The site on the bacterial killer suppression protein HigA poses a problem of mixed chemistry: small, nonpolar alanines lie among charged side chains of both signs. One helix presents K30, K31, R33 and R35, then D38 and E40, with A34, A37 and A41 interspersed, and the surface continues through D47 to V49 and A50. A partner has to cover the nonpolar patches while accommodating the charges around them.

The target sequence is: MDILYADRDLEDLCTDERRAKRELGPKGFKKLRARLADLEAAARVTDLVAGRPHPLKADRGGQFALDLDGACRLVFRSAVQPPPAALAGGIAWNQVTSIEIVYLGDYHD

The starting design, a 71-residue minibinder, is: QRFSRRIRRLFRRSGRFSRRQQRRLQLASRLPRRQQEVFARRAEEAYDDDDDDGEETLEAIFEQIFRRLSQ

Backbone model:
């Protein structure tokens, strides 16, 4: 699927190998590369398997997470806004075919 | 060829993919060539991993291929 980035710094972090290795460590970089490859190959968000794919709630409602190493996560939303609505309510993630990455890092508050 | 170069390399290294895994690798040949190369790279890296992440990653790759083809 198409992958967009919320800003250039985030895009640089996700796509520059040296920077990703420096900021995430070697294991975090390996997971990031794997998650981005899976997103590229997926037709829709619900195709994703690796990284405990799940929607987020509350202050990150409408966003979706993939786990990297440890507590580090890759967070994205539907690139199409408003996102496709499910009949039962919430977002129809099975209809999300393009995404925008909005956060990469630890979610420790 | 139907399999990516990277998947064929894994077969030469291991020679021990289960019958189930071999059938799943055949499914990857139905994807567009671009996606075949993505999954093949993922599978090769996961196979070289000596921890339980590697085995879980291979099963996840094969399941994602299956979901992609069920559309």
């Amino acid at each position: 699927m198409d992958i967009l980035y919320a800003d250039r710094d985030l895009e640089d972090l996700c796509t520059d190998e040296r920077r990703a290795k420096r900021e995430l460590g070697p294991k975090g970089f390996k997971k990031l590369r794997a998650r981005l490859a899976d997103l590229e190959a997926a037709a829709r968000v619900t195709d994703l398997v690796a990284g405990r794919p799940h929607p987020l709630k509350a202050d990150r409602g409408g966003q979706f997470a993939l786990d990297l190493d440890g507590a580090c996560r890759l967070v994205f939303r539907s690139a199409v806004q408003p996102p496709p609505a499910a009949l039962a309510g919430g977002i129809a993630w099975n209809q999300v075919t393009s995404i925008e990455i909005v956060y990469l890092g630890d979610y420790h508050d | 060829q139907r399999f990516s170069r990277r998947i064929r390399r894994l077969f030469r290294r291991s020679g021990r993919f289960s019958r189930r895994q071999q059938r799943r690798l055949q499914l990857a040949s139905r994807l567009p060539r671009r996606q075949q190369e993505v999954f093949a790279r993922r599978a090769e890296e996961a196979y070289d991993d000596d921890d339980d992440d590697g085995e879980e990653t291979l099963e996840a790759i094969f399941e994602q291929i299956f979901r992609r083809l069920s559309q």

The binder lays its third helix along the target's helix and its fourth against the stretch around D47 and V49, with an acidic loop between them. All structures and outcomes here are computed, and none has been confirmed by experiment. Each step mutates the binder and is compared with the baseline, the best design so far.

The first step is D53W+R67Y. Binder D53 forms a salt bridge with target K31, while binder R67 hydrogen-bonds to the backbone of target T46 and L48 and rests against D47 and V49. The variant scores far below the baseline and has no reliable predicted pose. Aromatic rings probably cannot replace these polar contacts, though either mutation could be responsible.

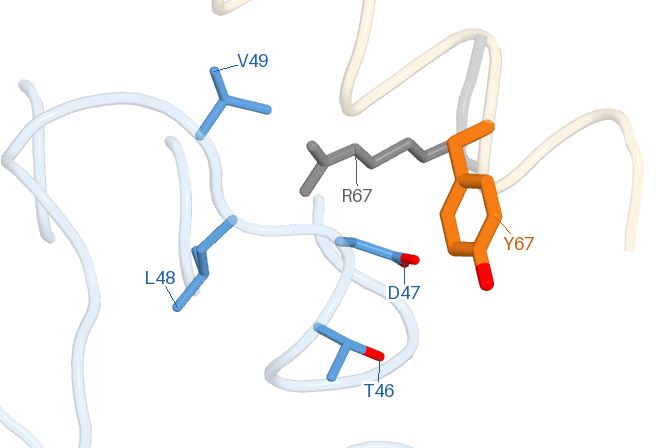
R67Y, laid onto the earlier pose beside target T46, D47, L48 and V49, with the old side chain gray, the new one orange and target residues blue. Dashes in these pictures mark polar contacts in a single prediction; the text counts only contacts that most of the models share.

E45V+A60R+E63I changes a glutamate paired with target R33, an alanine touching target V49 and A50, and a glutamate lying against V49. This scores far below the baseline, with no dependable placement on the target. An arginine may be too large for the alanine's space, but two acids disappear at the same time.

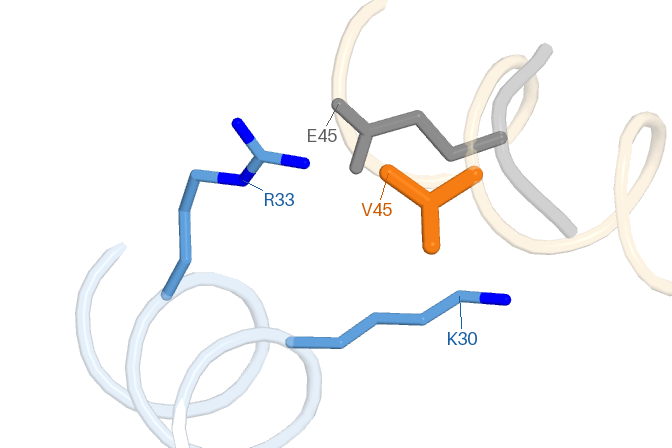
E45V, overlaid on the earlier pose near target K30 and R33.

R42N stands alone. Binder R42 lies across target A34 and A37 and forms a salt bridge with D38, despite the like charge of target R35 nearby. The mutant scores far below the baseline, and its position becomes uncertain. Short, neutral asparagine presumably supplies neither the reach across the alanines nor the charge for D38.

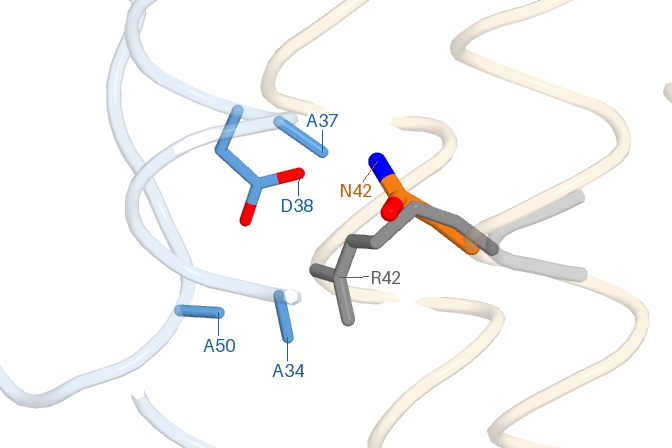
R42N on the earlier pose, with target A34, A37, D38 and A50.

In the fourth helix, R67T+R68D replaces the arginine that bonds to the target backbone at T46 and L48 and its neighbor, which touches target A43. The pair scores far below the baseline, leaving no trustworthy pose. Threonine is likely too short for those bonds, and the aspartate may be repelled by target D47.

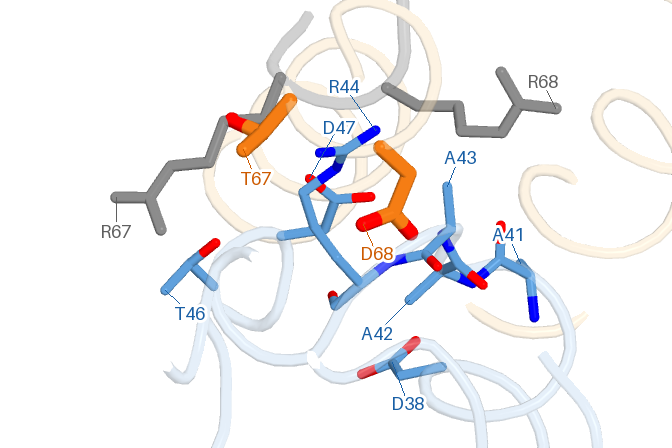
R67T and R68D, superposed on the earlier pose near target D38, A43, T46 and D47.

Q35R+E63D alters binder residues that rest on target A41 and V49, respectively. The result scores far below the baseline, and the binder cannot be placed with confidence. Added bulk at A41 or reduced reach toward V49 could explain it.

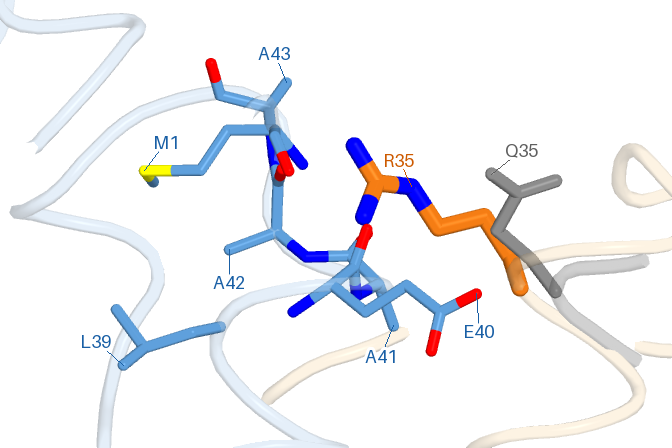
Q35R, set on the earlier pose beside target E40, A41, A42 and A43.

Next is F39M+D48E. Binder F39 sits against target A41, and binder D48, in the loop, has no lasting target contact. This design scores above the baseline and replaces it. The methionine still covers A41, the glutamate has no steady partner, and binder R68 gains a hydrogen bond to the A41 backbone. A flexible methionine may let the helices settle more comfortably than a rigid ring does, although the two mutations cannot be separated.

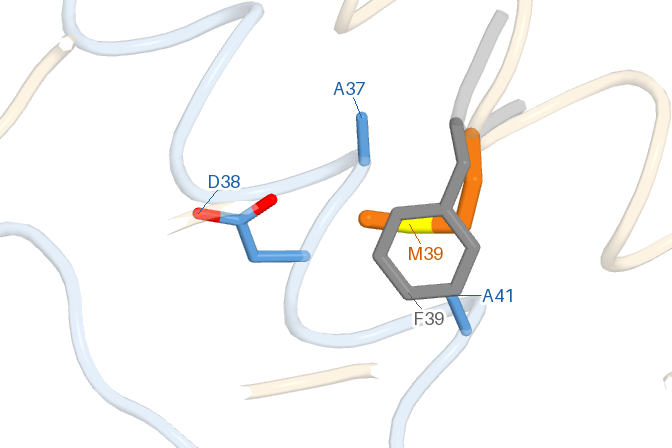
F39M beside target A37, D38 and A41.

D53E lengthens the loop acid that pairs with target K31. It scores about level with the baseline and is not kept. The salt bridge persists, suggesting that the loop and the lysine can absorb an extra methylene.

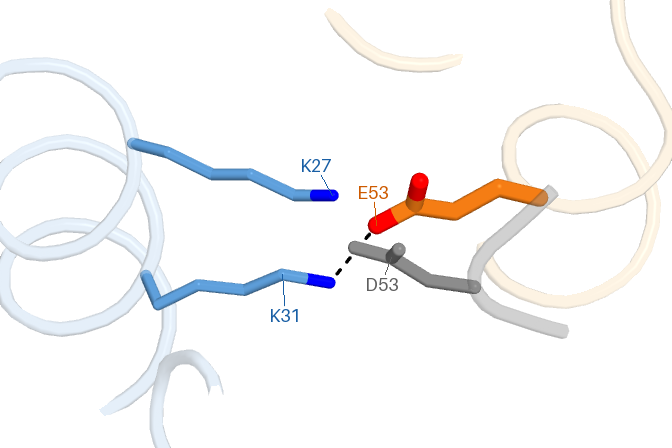
D53E with target K27 and K31.

R42K+A60R+R68K changes the binder's partner for target D38 and A34, its alanine against target V49, and its arginine at target A41 and A43. The combination scores far below the baseline, with no credible pose. Lysine keeps the charge but lacks arginine's spread of hydrogen-bond donors, which may matter. However, A60R also appeared in an earlier large drop and could be enough by itself.

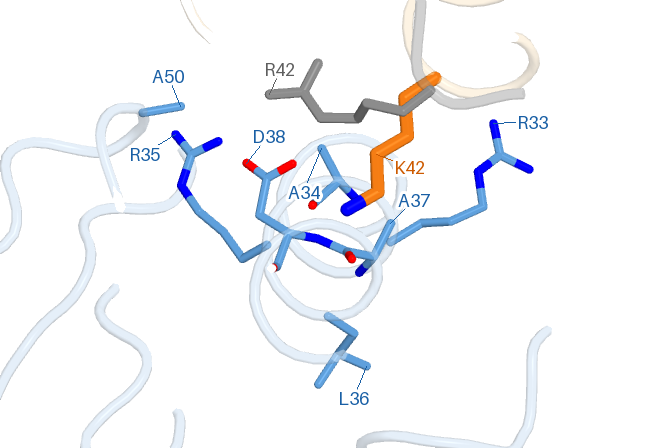
R42K, laid onto the earlier pose near target A34, R35, A37 and D38.

In R13F+V38A+E56R, only binder V38 has steady target contacts, with A37 and E40. The variant scores far below the baseline, and the prediction settles on no clear arrangement. Trimming the valine probably costs packing, while the other two mutations could act through the binder's fold or charge.

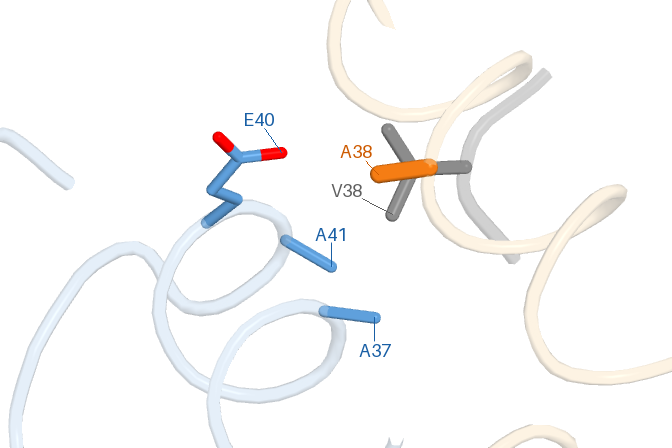
V38A facing target A37, E40 and A41.

V38R+R42T replaces that same valine along with the arginine paired to target D38. It scores far below the baseline and yields no reliable pose. Threonine cannot make the salt bridge, and an arginine one turn away evidently does not compensate.

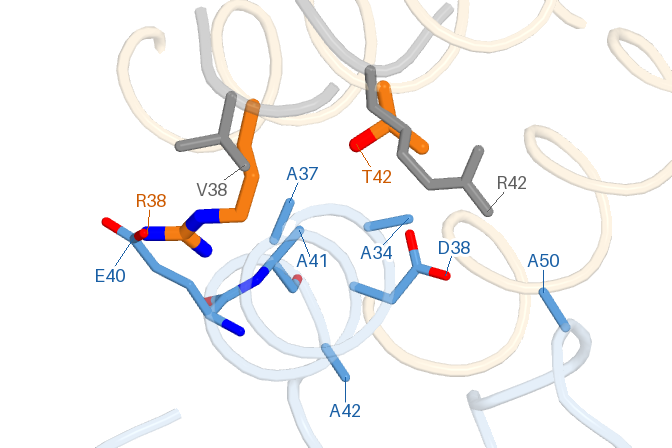
R42T and V38R on the earlier pose, with target A34, A37, D38, E40 and A41.

R68I replaces the arginine that hydrogen-bonds to the backbone of target A41 and touches A43. The mutant scores above the baseline and is carried forward. The isoleucine lies against target A42 and D47, and binder Q35 now bonds to the A41 backbone. A compact hydrophobic side chain seems to suit this spot, with the glutamine taking over the polar role.

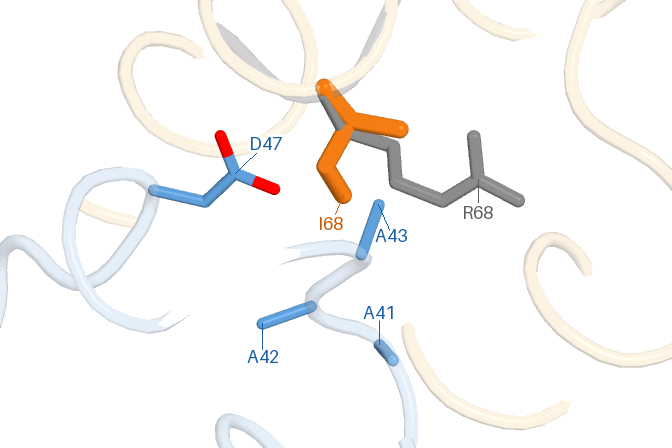
R68I among target A41, A42, A43 and D47.

V38A now comes on its own, shortening a valine that contacts target A37, E40 and A41. It scores below the baseline. The alanine only grazes A37, so the valine's two methyl groups probably fill space that the target's small residues leave open.

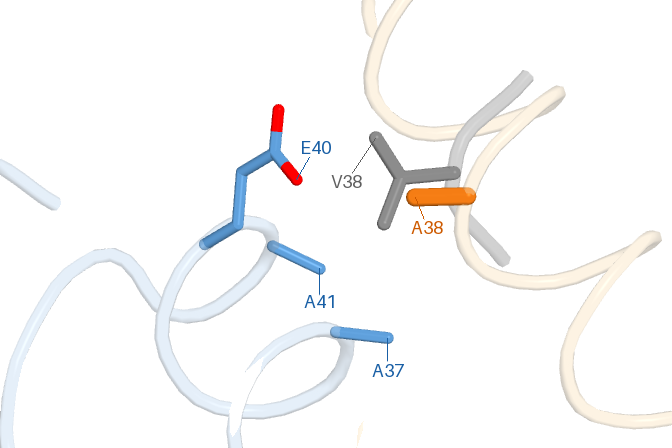
V38A against target A37, E40 and A41.

V38K+A60I+Q71W changes that valine, the alanine against target V49, and the terminal glutamine, which just brushes target R44. This scores far below the baseline, without a dependable pose. All three side chains grow, so crowding is plausible, but no single one can be blamed.

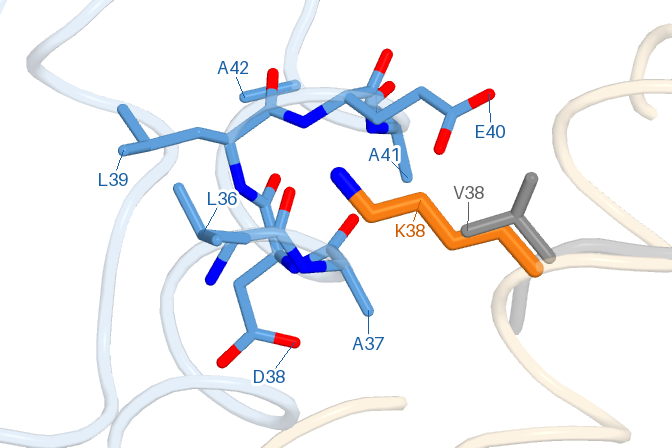
V38K, overlaid on the earlier pose near target A37, D38, E40 and A41.

E45I removes a glutamate that both leans on target R33 and forms a salt bridge with it. The mutation scores far below the baseline, and the binder's placement becomes unclear. In this background, the interface seems to depend on that charge pair.

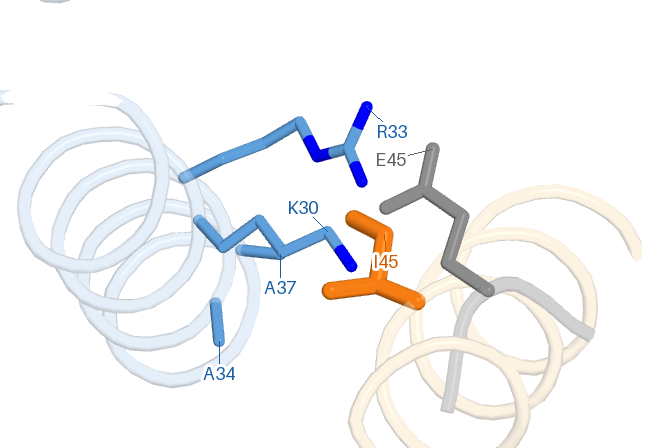
E45I with target K30, R33, A34 and A37.

R42H changes the arginine that now hydrogen-bonds to the backbone of target A34 as well as pairing with D38. It scores far below the baseline, with no convincing pose. Histidine is shorter and mostly uncharged, so, like asparagine, it probably cannot do both jobs.

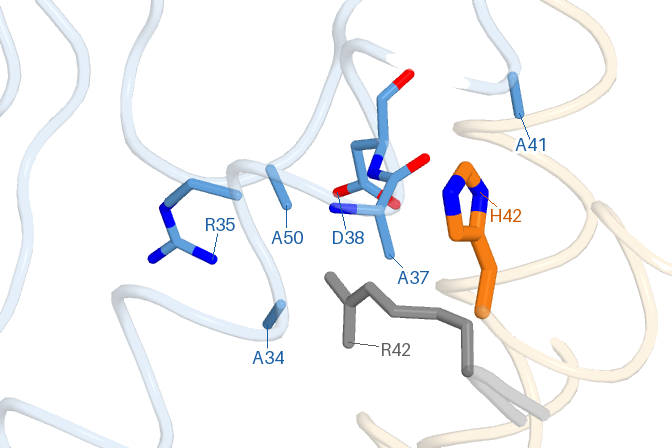
R42H on the earlier pose, near target A34, R35, A37 and D38.

M39W puts a large ring system where methionine rests on target A41. The mutant scores far below the baseline. The tryptophan makes no steady target contact, although binder R42 picks up contact with target A37. The indole likely cannot fit where the slimmer methionine lies, and the original phenylalanine could.

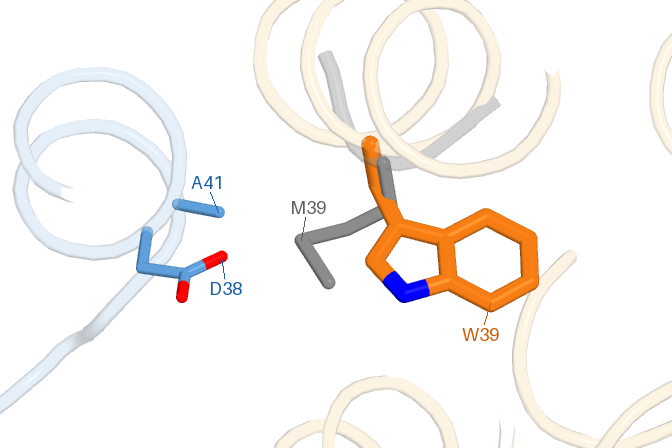
M39W near target D38 and A41.

Q22D+E45I+T57E combines the replacement of the glutamate paired to target R33 with mutations at two binder positions that have no steady target contact. It scores far above the baseline and takes its place. Binder E57 forms salt bridges with target K31 and R35, I45 rests on target R33 and A34, and D22 remains without a target partner. Binder R42 adds contact with target A37, while binder A46 and E48 make backbone hydrogen bonds to target K30, which loses its contact and salt bridge with binder D49.

Since E45I alone scored far below this same baseline, its companions make the difference. T57E is the likelier cause, because its new charge pairs could anchor the region and leave the isoleucine free to pack. An indirect contribution from Q22D remains possible, and whether the isoleucine itself helps is untested.

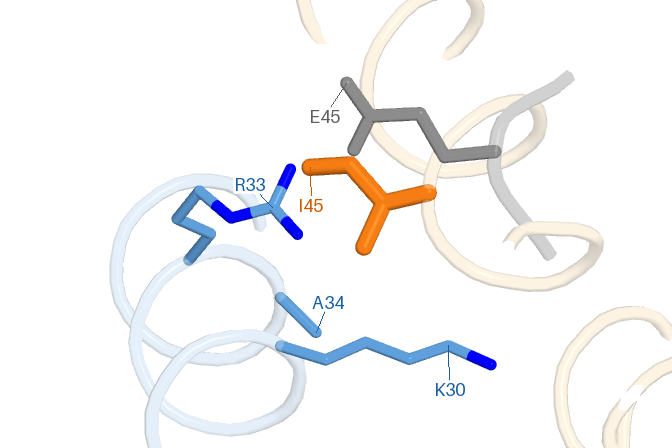
E45I beside target K30, R33 and A34.

S18Q+S29P changes serines in a binder loop and in the second helix, neither in steady contact with the target. The pair scores below the baseline. The new residues make no steady contacts either, so the interface offers no explanation, though proline may disturb the helix.

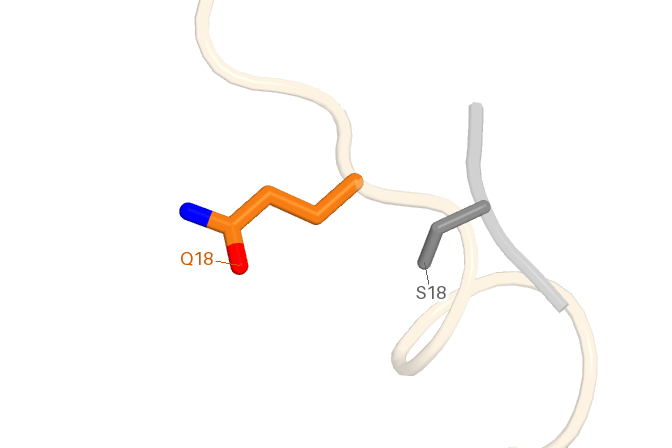
S18Q, with the old binder laid onto the new pose and no target residue close enough to draw.

The best design is therefore the one carrying Q22D+F39M+E45I+D48E+T57E+R68I. It scores far above the starting design, and its interface is predicted with confidence.

Its sequence is: QRFSRRIRRLFRRSGRFSRRQDRRLQLASRLPRRQQEVMARRAEIAYEDDDDDGEEELEAIFEQIFRILSQ

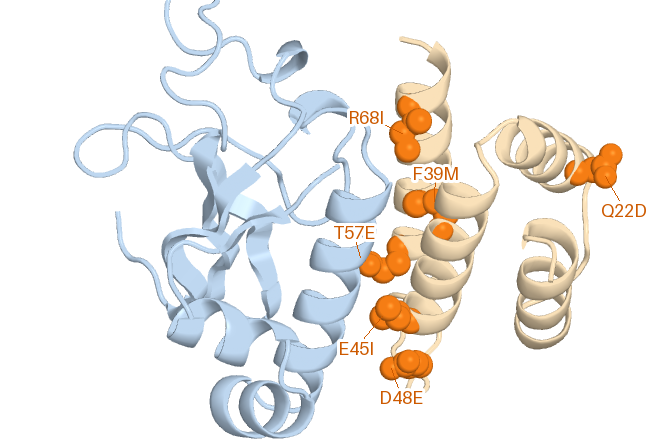
The whole final complex, with the target pale blue, the binder pale orange and the side chains that differ from the start as orange spheres.

For this target, the predictions favor acids facing the basic end of the site. In the final model, binder E57 pairs with target K31 and R35, D51 with K30, and E48 with R33, while either aspartate or glutamate at binder position 53 serves K31. Removing the acid at binder position 45 is tolerated only in the design that also gains E57 and D22. The target's acids call for arginine: binder R42 reaches across target A34 and A37 to D38, and no replacement tried keeps a reliable pose. Binder R34 and R41 also pair with target E40, though neither is tested by mutation.

Over the target's alanines, the predictions favor medium-sized hydrophobic side chains, namely binder V38, M39 and I68. The target's exposed backbone takes hydrogen bonds from binder Q35 at A41, Q64 at D38, and R67 at T46 and L48. Keeping R67, and a small residue at binder position 60 against target V49 and A50, looks prudent, although those positions change only in combinations. The changes to avoid are shrinking binder V38, putting tryptophan at binder position 39, and giving up a salt bridge with nothing to take its place.